# Side-chain choices in a minibinder against a cyanobacterial DUF5678 protein

Target, a DUF5678 domain-containing protein from Cyanobacteriota: MNTKELLQQVKYILDDRGNQTAVQMDLELWQKLQPLLKSLSAHEEIQQRRKNLDEIIPWEEFQLELAAMNFPTIYNCPEDFISAIKESFARGGLHIARRLAYRGVELYPDREILNKYARILAPPVVKVSPSSPERRQNFLANHEWLKENRFKYRGRWIALRNGKLLGNAADVDELVAQVGDLKGIFFTRVV

Starting binder, 65 residues: SMYKFDPKNRVLVEFEQGGLQINMPMSKEAYEALMKALEGKSEEEREKVIDKYLLPFIKDRINNA

A model of the two together, with the target as the first chain:
């Protein structure tokens, strides 16, 4: 489809007050505009945002984010979100997949799979600290258990604490629900 | 018989992702590299650094969901 035909397909998105707040265009049109936008963005757009280096988004990341915002194909039903989350994740756009999951839950809060994706994709919390003797013993006991038992559980999620199997399941969220208190529990899928 | 683990060269790093505690043993060198990579970063930038370490785990959960 040539550029003129693609431009004729551009649509305006209205907010609940009737104001035009966004433009919807085919990804092919956006891709054709990229060389032009690259030449323009170097001088005018950067002046207002150069003050904060953290506000600069890599061009490839912006393209993925814009593709995810192409609403008629992606956001008409929960299944569109599911597909978009998986596609974004497969292309390495983890933060885009995260945004899509949260947006999907916002629009379809009763869809279990979207809530599951939002939990899986939740921003990580790190507690980077040296191990304690207790944590080291826990790790060693779990490692020993895995050496002896992993063949029984290939392809399943397991929960271990201090070398003791607390449970196993095909679905880790089912397993999490079964064990309750997650402190000190090691979860892994057995390969 | 006895299983021996050399604790001198390992640090256990704890991550929380999607409600799960993930313990990742790292060499001392890898731990120091991680701490340096997180230093002075915004919360969003720290998330991106940590996501790289957790990506195989997250992928497995997504693909089996």
């Amino acid at each position: 489809m040539n550029t003129k035909e693609l431009l004729q397909q551009v649509k305006y998105i209205l907010d609940d007050r009737g104001n035009q707040t966004a433009v919807q265009m085919d990804l092919e049109l956006w891709q054709k505009l990229q060389p032009l936008l690259k030449s323009l963005s170097a001088h005018e757009e950067i002046q207002q945002r150069r003050k904060n280096l953290d506000e600069i988004i890599p061009w490839e990341e912006f393209q993925l984010e814009l593709a995810a915002m192409n609403f008629p194909t992606i956001y008409n039903c929960p299944e569109d979100f599911i597909s978009a989350i998986k596609e974004s994740f497969a292309r390495g756009g983890l933060h885009i997949a995260r945004r899509l999951a949260y947006r999907g839950v916002e629009l379809y809060p009763d869809r279990e799979i979207l809530n599951k994706y939002a939990r899986i994709l939740a921003p990580p919390v790190v507690k980077v600290s040296p191990s304690s003797p207790e944590r080291r013993q826990n790790f060693l006991a779990n490692h020993e258990w895995l050496k002896e038992n992993r063949f029984k559980y290939r392809g399943r999620w397991i929960a271990l604490r201090n070398g003791k199997l607390l449970g196993n399941a095909a679905d880790v969220d089912e397993l999490v629900a079964q064990v309750g208190d997650l402190k000190g529990i090691f979860f892994t899928r057995v390969v | 018989s006895m299983y021996k683990f050399d604790p001198k060269n390992r640090v256990l790093v704890e991550f929380e992702q999607g409600g799960l505690q993930i313990n990742m043993p790292m060499s001392k060198e890898a731990y120091e590299a991680l701490m340096k990579a997180l230093e002075g970063k915004s919360e969003e930038e720290r998330e991106k650094v940590i996501d790289k370490y957790l990506l195989p785990f997250i992928k497995d959960r997504i693909n089996n969901a």

The binder's first strand paired with the target strand around Val125 and Lys127. Its N-terminal loop and sheet approached target Phe139 and Phe187, while its second helix covered a hydrophobic surface around target Phe89, Ile120 and Pro124, bordered by arginines.

All structures and binding effects here came from a prediction model and its assessment of the interface, not from measurement. Each variant was built on and compared with the template, the best design up to that point.

## The sheet and N-terminal loop

Asn23Pro was predicted to bind more tightly and became the template. In the binder's second strand, Asn23 had only grazed target Phe186, whereas proline rested against both target Phe139 and Phe186. A compact nonpolar ring probably suited these aromatics better than a polar amide.

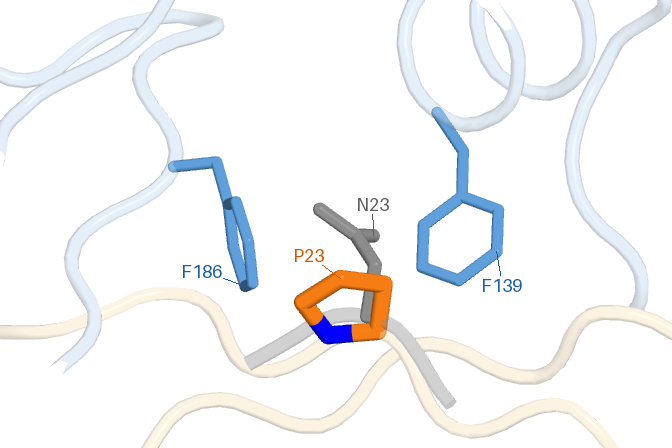
Asn23Pro, with the old side chain in gray, the new one in orange, and target Phe139 and Phe186 in blue. Dashes in these pictures mark polar contacts in a single prediction; only those that persist from model to model count as bonds in the text.

Phe5Asp was inferior by the score and was dropped. The loop phenylalanine had leaned on target Phe139, but aspartate found no steady partner, and binder Pro23 also lost that ring. The likely cost was reduced hydrophobic cover.

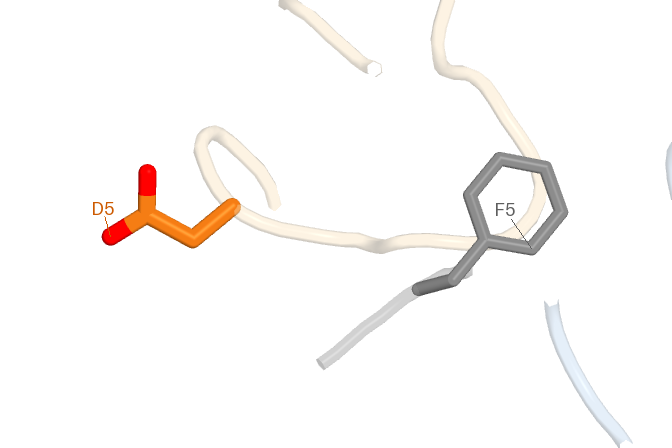
Phe5Asp, with the old binder laid onto the new pose and no target residue near enough to draw.

## The first strand and second helix

Leu12Ser/Asp51Trp was predicted to bind more weakly. Binder Leu12 had touched target Ser131, Arg136 and Phe139, while serine made only glancing contacts. In the helix, tryptophan kept target Leu94 and added Leu121 and Pro124, but gave up the salt bridge to target Arg98. Either mutation could have been responsible, and neither was kept.

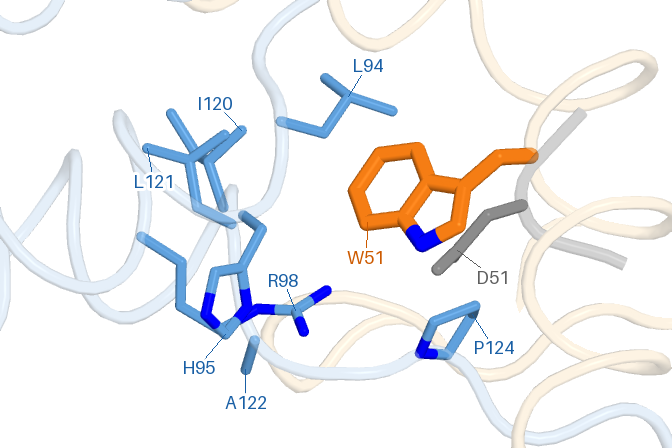
Asp51Trp among target residues including Leu94, Arg98, Leu121 and Pro124.

Leu12Ile left predicted binding about unchanged, so leucine stayed. Isoleucine held on to target Phe139 but not Ser131 or Arg136, suggesting that those latter contacts mattered little.

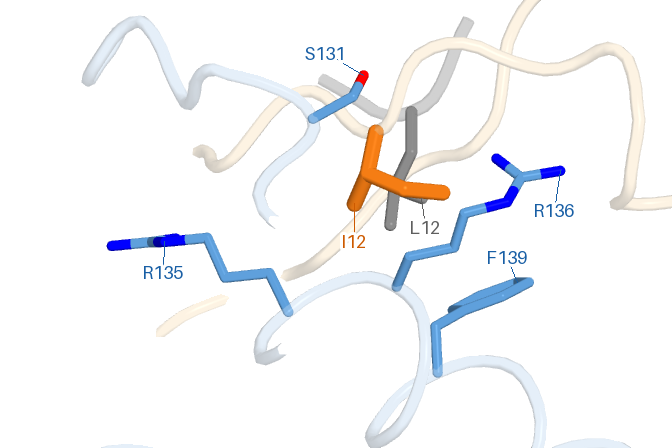
Leu12Ile with target Ser131, Arg135, Arg136 and Phe139.

With Asn64Lys, predicted binding weakened, and the template stood. At the end of the binder's second helix, asparagine had lain against target Arg189. Lysine put a positive charge beside that arginine, making repulsion a plausible cause. Binder Pro23 also slipped off target Phe139.

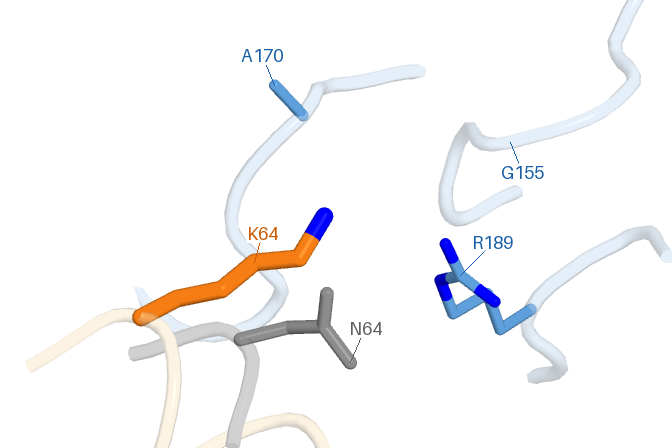
Asn64Lys with target Gly155, Ala170 and Arg189.

Tyr3Glu/Phe15Trp was far inferior by the score and was discarded. In the binder's loop, Tyr3 had brushed target His143, Leu146 and Phe186, while strand residue Phe15 had no stable contact in this template. The variant could not be placed reliably on the target, so contacts cannot explain the drop or assign it to either mutation.

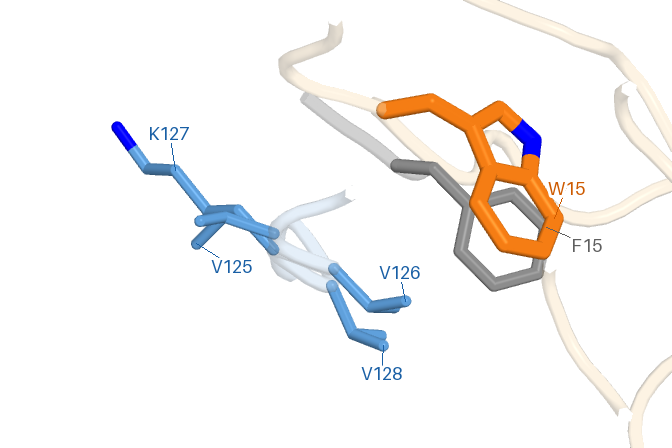
Phe15Trp with target Val125, Val126, Lys127 and Val128.

Lys48Trp was predicted to bind more weakly and was set aside. Both side chains at this helix position lay against target His95. The indole gained no new partner, and the contacts did not explain the decline.

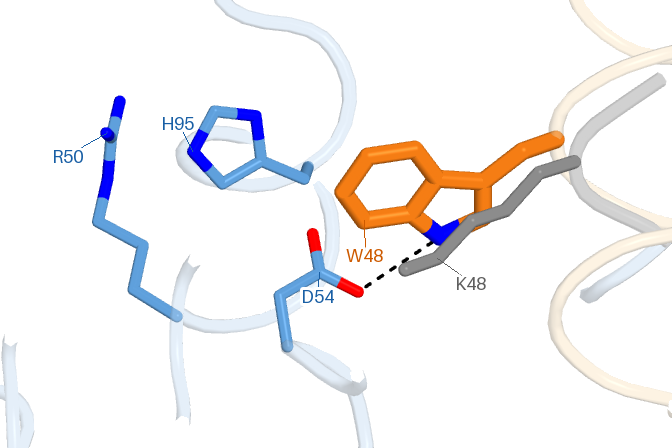
Lys48Trp with target Arg50, Asp54 and His95.

Glu47Tyr scored as inferior, leaving the template as it was. Tyrosine met target Pro123 and Pro124 just as glutamate had, but neighboring binder Lys48 lost target His95. The bulky ring may have disturbed how this part of the helix sat.

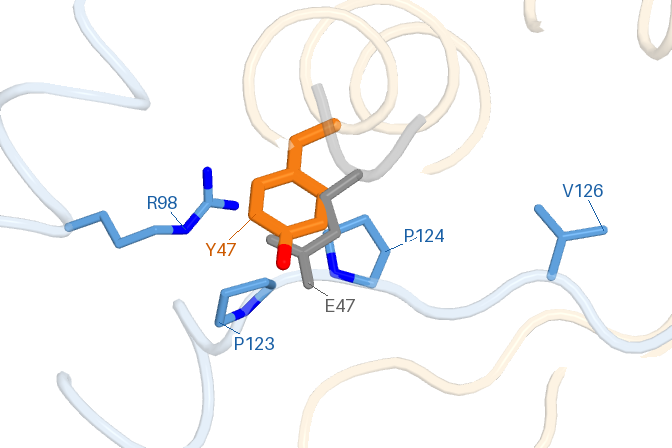
Glu47Tyr with target Arg98, Pro123, Pro124 and Val126.

## Around the target's Phe139 helix

Leu12Asp/Gln21Ile came out about level by the score and was not adopted. Aspartate exchanged leucine's contacts with target Arg136 and Phe139 for backbone pairing with target Ser129 and a hydrogen bond to Ser131. Binder position 21, in the second strand, stayed marginal, and binder Phe5 lost target Phe139. Polar gains may have offset the lost packing.

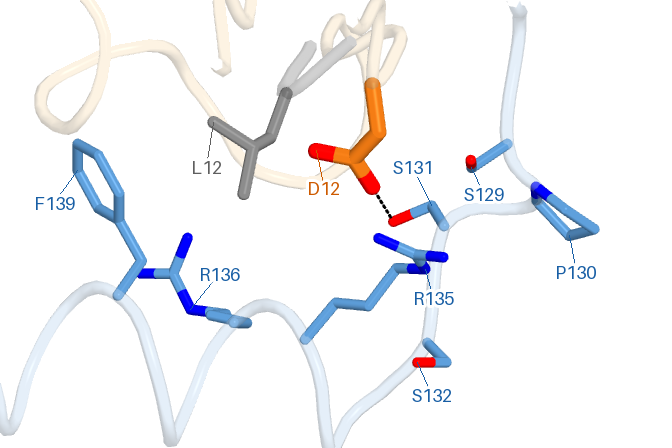
Leu12Asp among target residues including Ser129, Ser131, Arg136 and Phe139.

Arg10Phe was superior by the score and joined Pro23 in the template. This loop position kept its backbone hydrogen bond to target Arg136, and the new ring settled against target Arg136, Phe139 and Leu140. Binder Phe5 also reached target His143. Covering more nonpolar surface probably helped, as perhaps did removing a positive charge near the target's arginines.

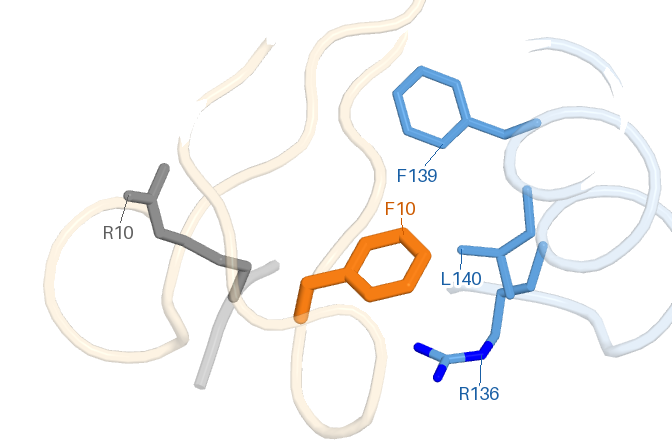
Arg10Phe with target Arg136, Phe139 and Leu140.

Phe5Tyr was predicted to bind more weakly, so phenylalanine remained. Tyrosine preserved the contacts with target Phe139, Leu140 and His143 and added a hydrogen bond to the histidine, leaving no obvious explanation. Partly burying the hydroxyl may have cost more than that bond returned.

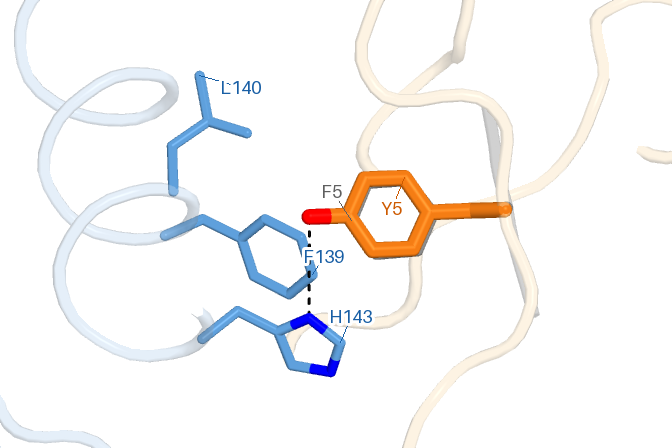
Phe5Tyr with target Phe139, Leu140 and His143.

## Along the second helix

Glu47Ala/Ile62Phe was predicted to bind more tightly, and both mutations entered the template. Alanine still met target Pro123 and Pro124. Phenylalanine retained isoleucine's contacts with target Phe89, Tyr117, Ile120 and Leu121 and extended to Ile85 and Lys86. Elsewhere, binder Leu12 gained backbone pairing with target Ser131, while binder Tyr31 and Met35 left target Val128. Better filling of the hydrophobic pocket was a plausible reason, but neither mutation was tested alone.

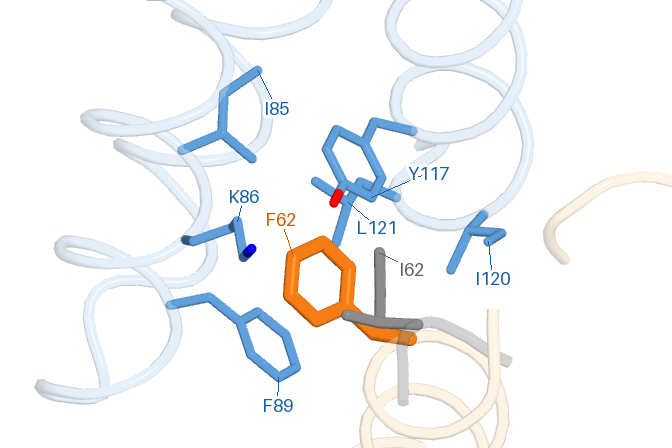
Ile62Phe with target Ile85, Lys86, Phe89, Tyr117, Ile120 and Leu121.

Gly18Asp/Lys48Leu made no clear difference to predicted binding and was not carried forward. Where the loop glycine had made little contact, aspartate formed salt bridges with target Arg49 and Arg119 but also approached target Glu45 and Asp173. Leucine only skimmed target His95, on which lysine had rested. These gains and penalties may have canceled.

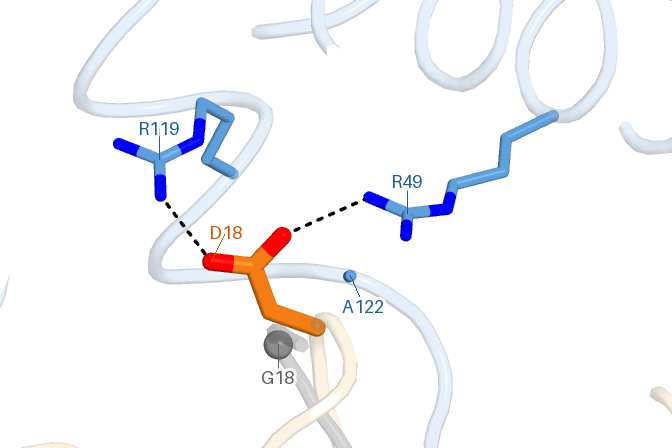
Gly18Asp with target Arg49, Arg119 and Ala122.

## The two strands

Leu20Trp/Pro23Ile was inferior by the score and was rejected. Tryptophan kept leucine's contact with target Phe187 and added Val172 and Val176. Isoleucine, however, lost proline's fit against target Phe139 and Phe186, and binder Leu12 lost its backbone bonds to target Ser131. Removing proline was a reasonable suspect given Asn23Pro, though the tryptophan could also have contributed.

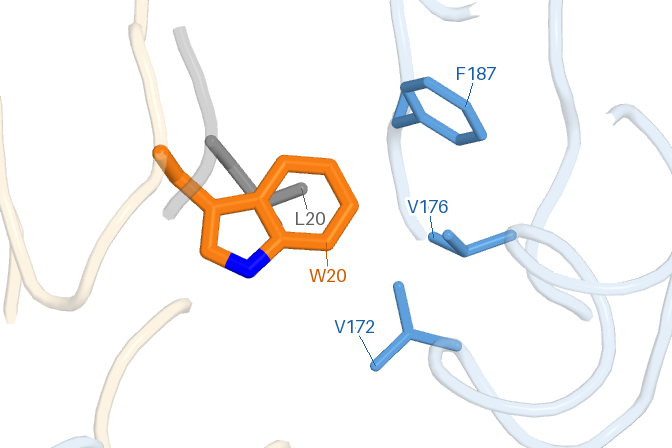
Leu20Trp with target Val172, Val176 and Phe187.

For Phe15Val/Gln17Arg, the prediction was weaker binding, and the template was retained. Valine gave up phenylalanine's contact with target Val126. Arginine kept glutamine's hydrogen bonds to the target backbone at Ile120 and Ala122 and added Leu121, but sat near target Arg98. Binder Glu14 also lost its backbone pairing with target Lys127 and Val128. A loosened strand, charge repulsion or both could have been at work.

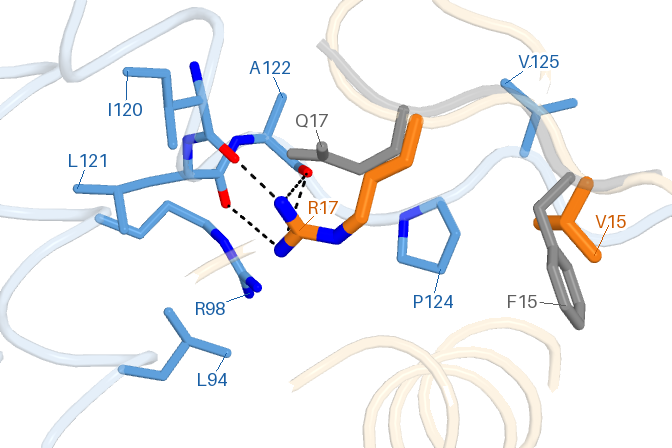
Phe15Val/Gln17Arg among target residues including Arg98, Ile120, Ala122, Pro124 and Val125.

## The whole interface

The top-ranked design was Arg10Phe/Asn23Pro/Glu47Ala/Ile62Phe, predicted to bind far more tightly than the start, with a confidently modeled interface.

Its sequence: SMYKFDPKNFVLVEFEQGGLQIPMPMSKEAYEALMKALEGKSEEERAKVIDKYLLPFIKDRFNNA

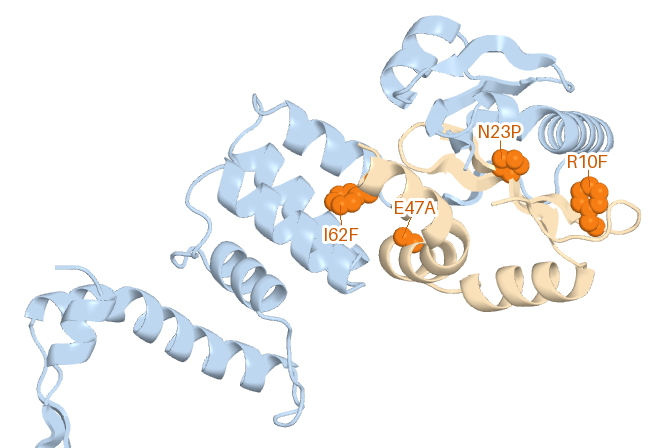
The final complex, with the target in pale blue, the binder in pale orange, and side chains that differ from the start as orange spheres.

The predictions favor a binder that covers two hydrophobic patches and pairs with the target strand between them. Around target Phe139, they favor phenylalanine at binder positions 5 and 10 and proline at 23. Around target Phe89 and Tyr117, they favor binder Phe62, supported only in combination with a small alanine at 47.

Between the patches, the best model pairs the backbones of binder residues 12, 14 and 16 with the target, alongside an aromatic Phe15 and a neutral, hydrogen-bonding Gln17. The side chain at 12 tolerates some variation. Binder Asp51, Asp60 and Arg61 complement the charges of target Arg98, Arg189 and Asp173.

The predictions argue against aspartate or even tyrosine at binder position 5, bulky aromatics at 47 or 48, and a positive charge beside target Arg189 or, less certainly, Arg98. They strongly disfavor Tyr3Glu/Phe15Trp as a pair. Extra contacts alone are a poor guide, especially when they come with the loss of a salt bridge or strand pairing.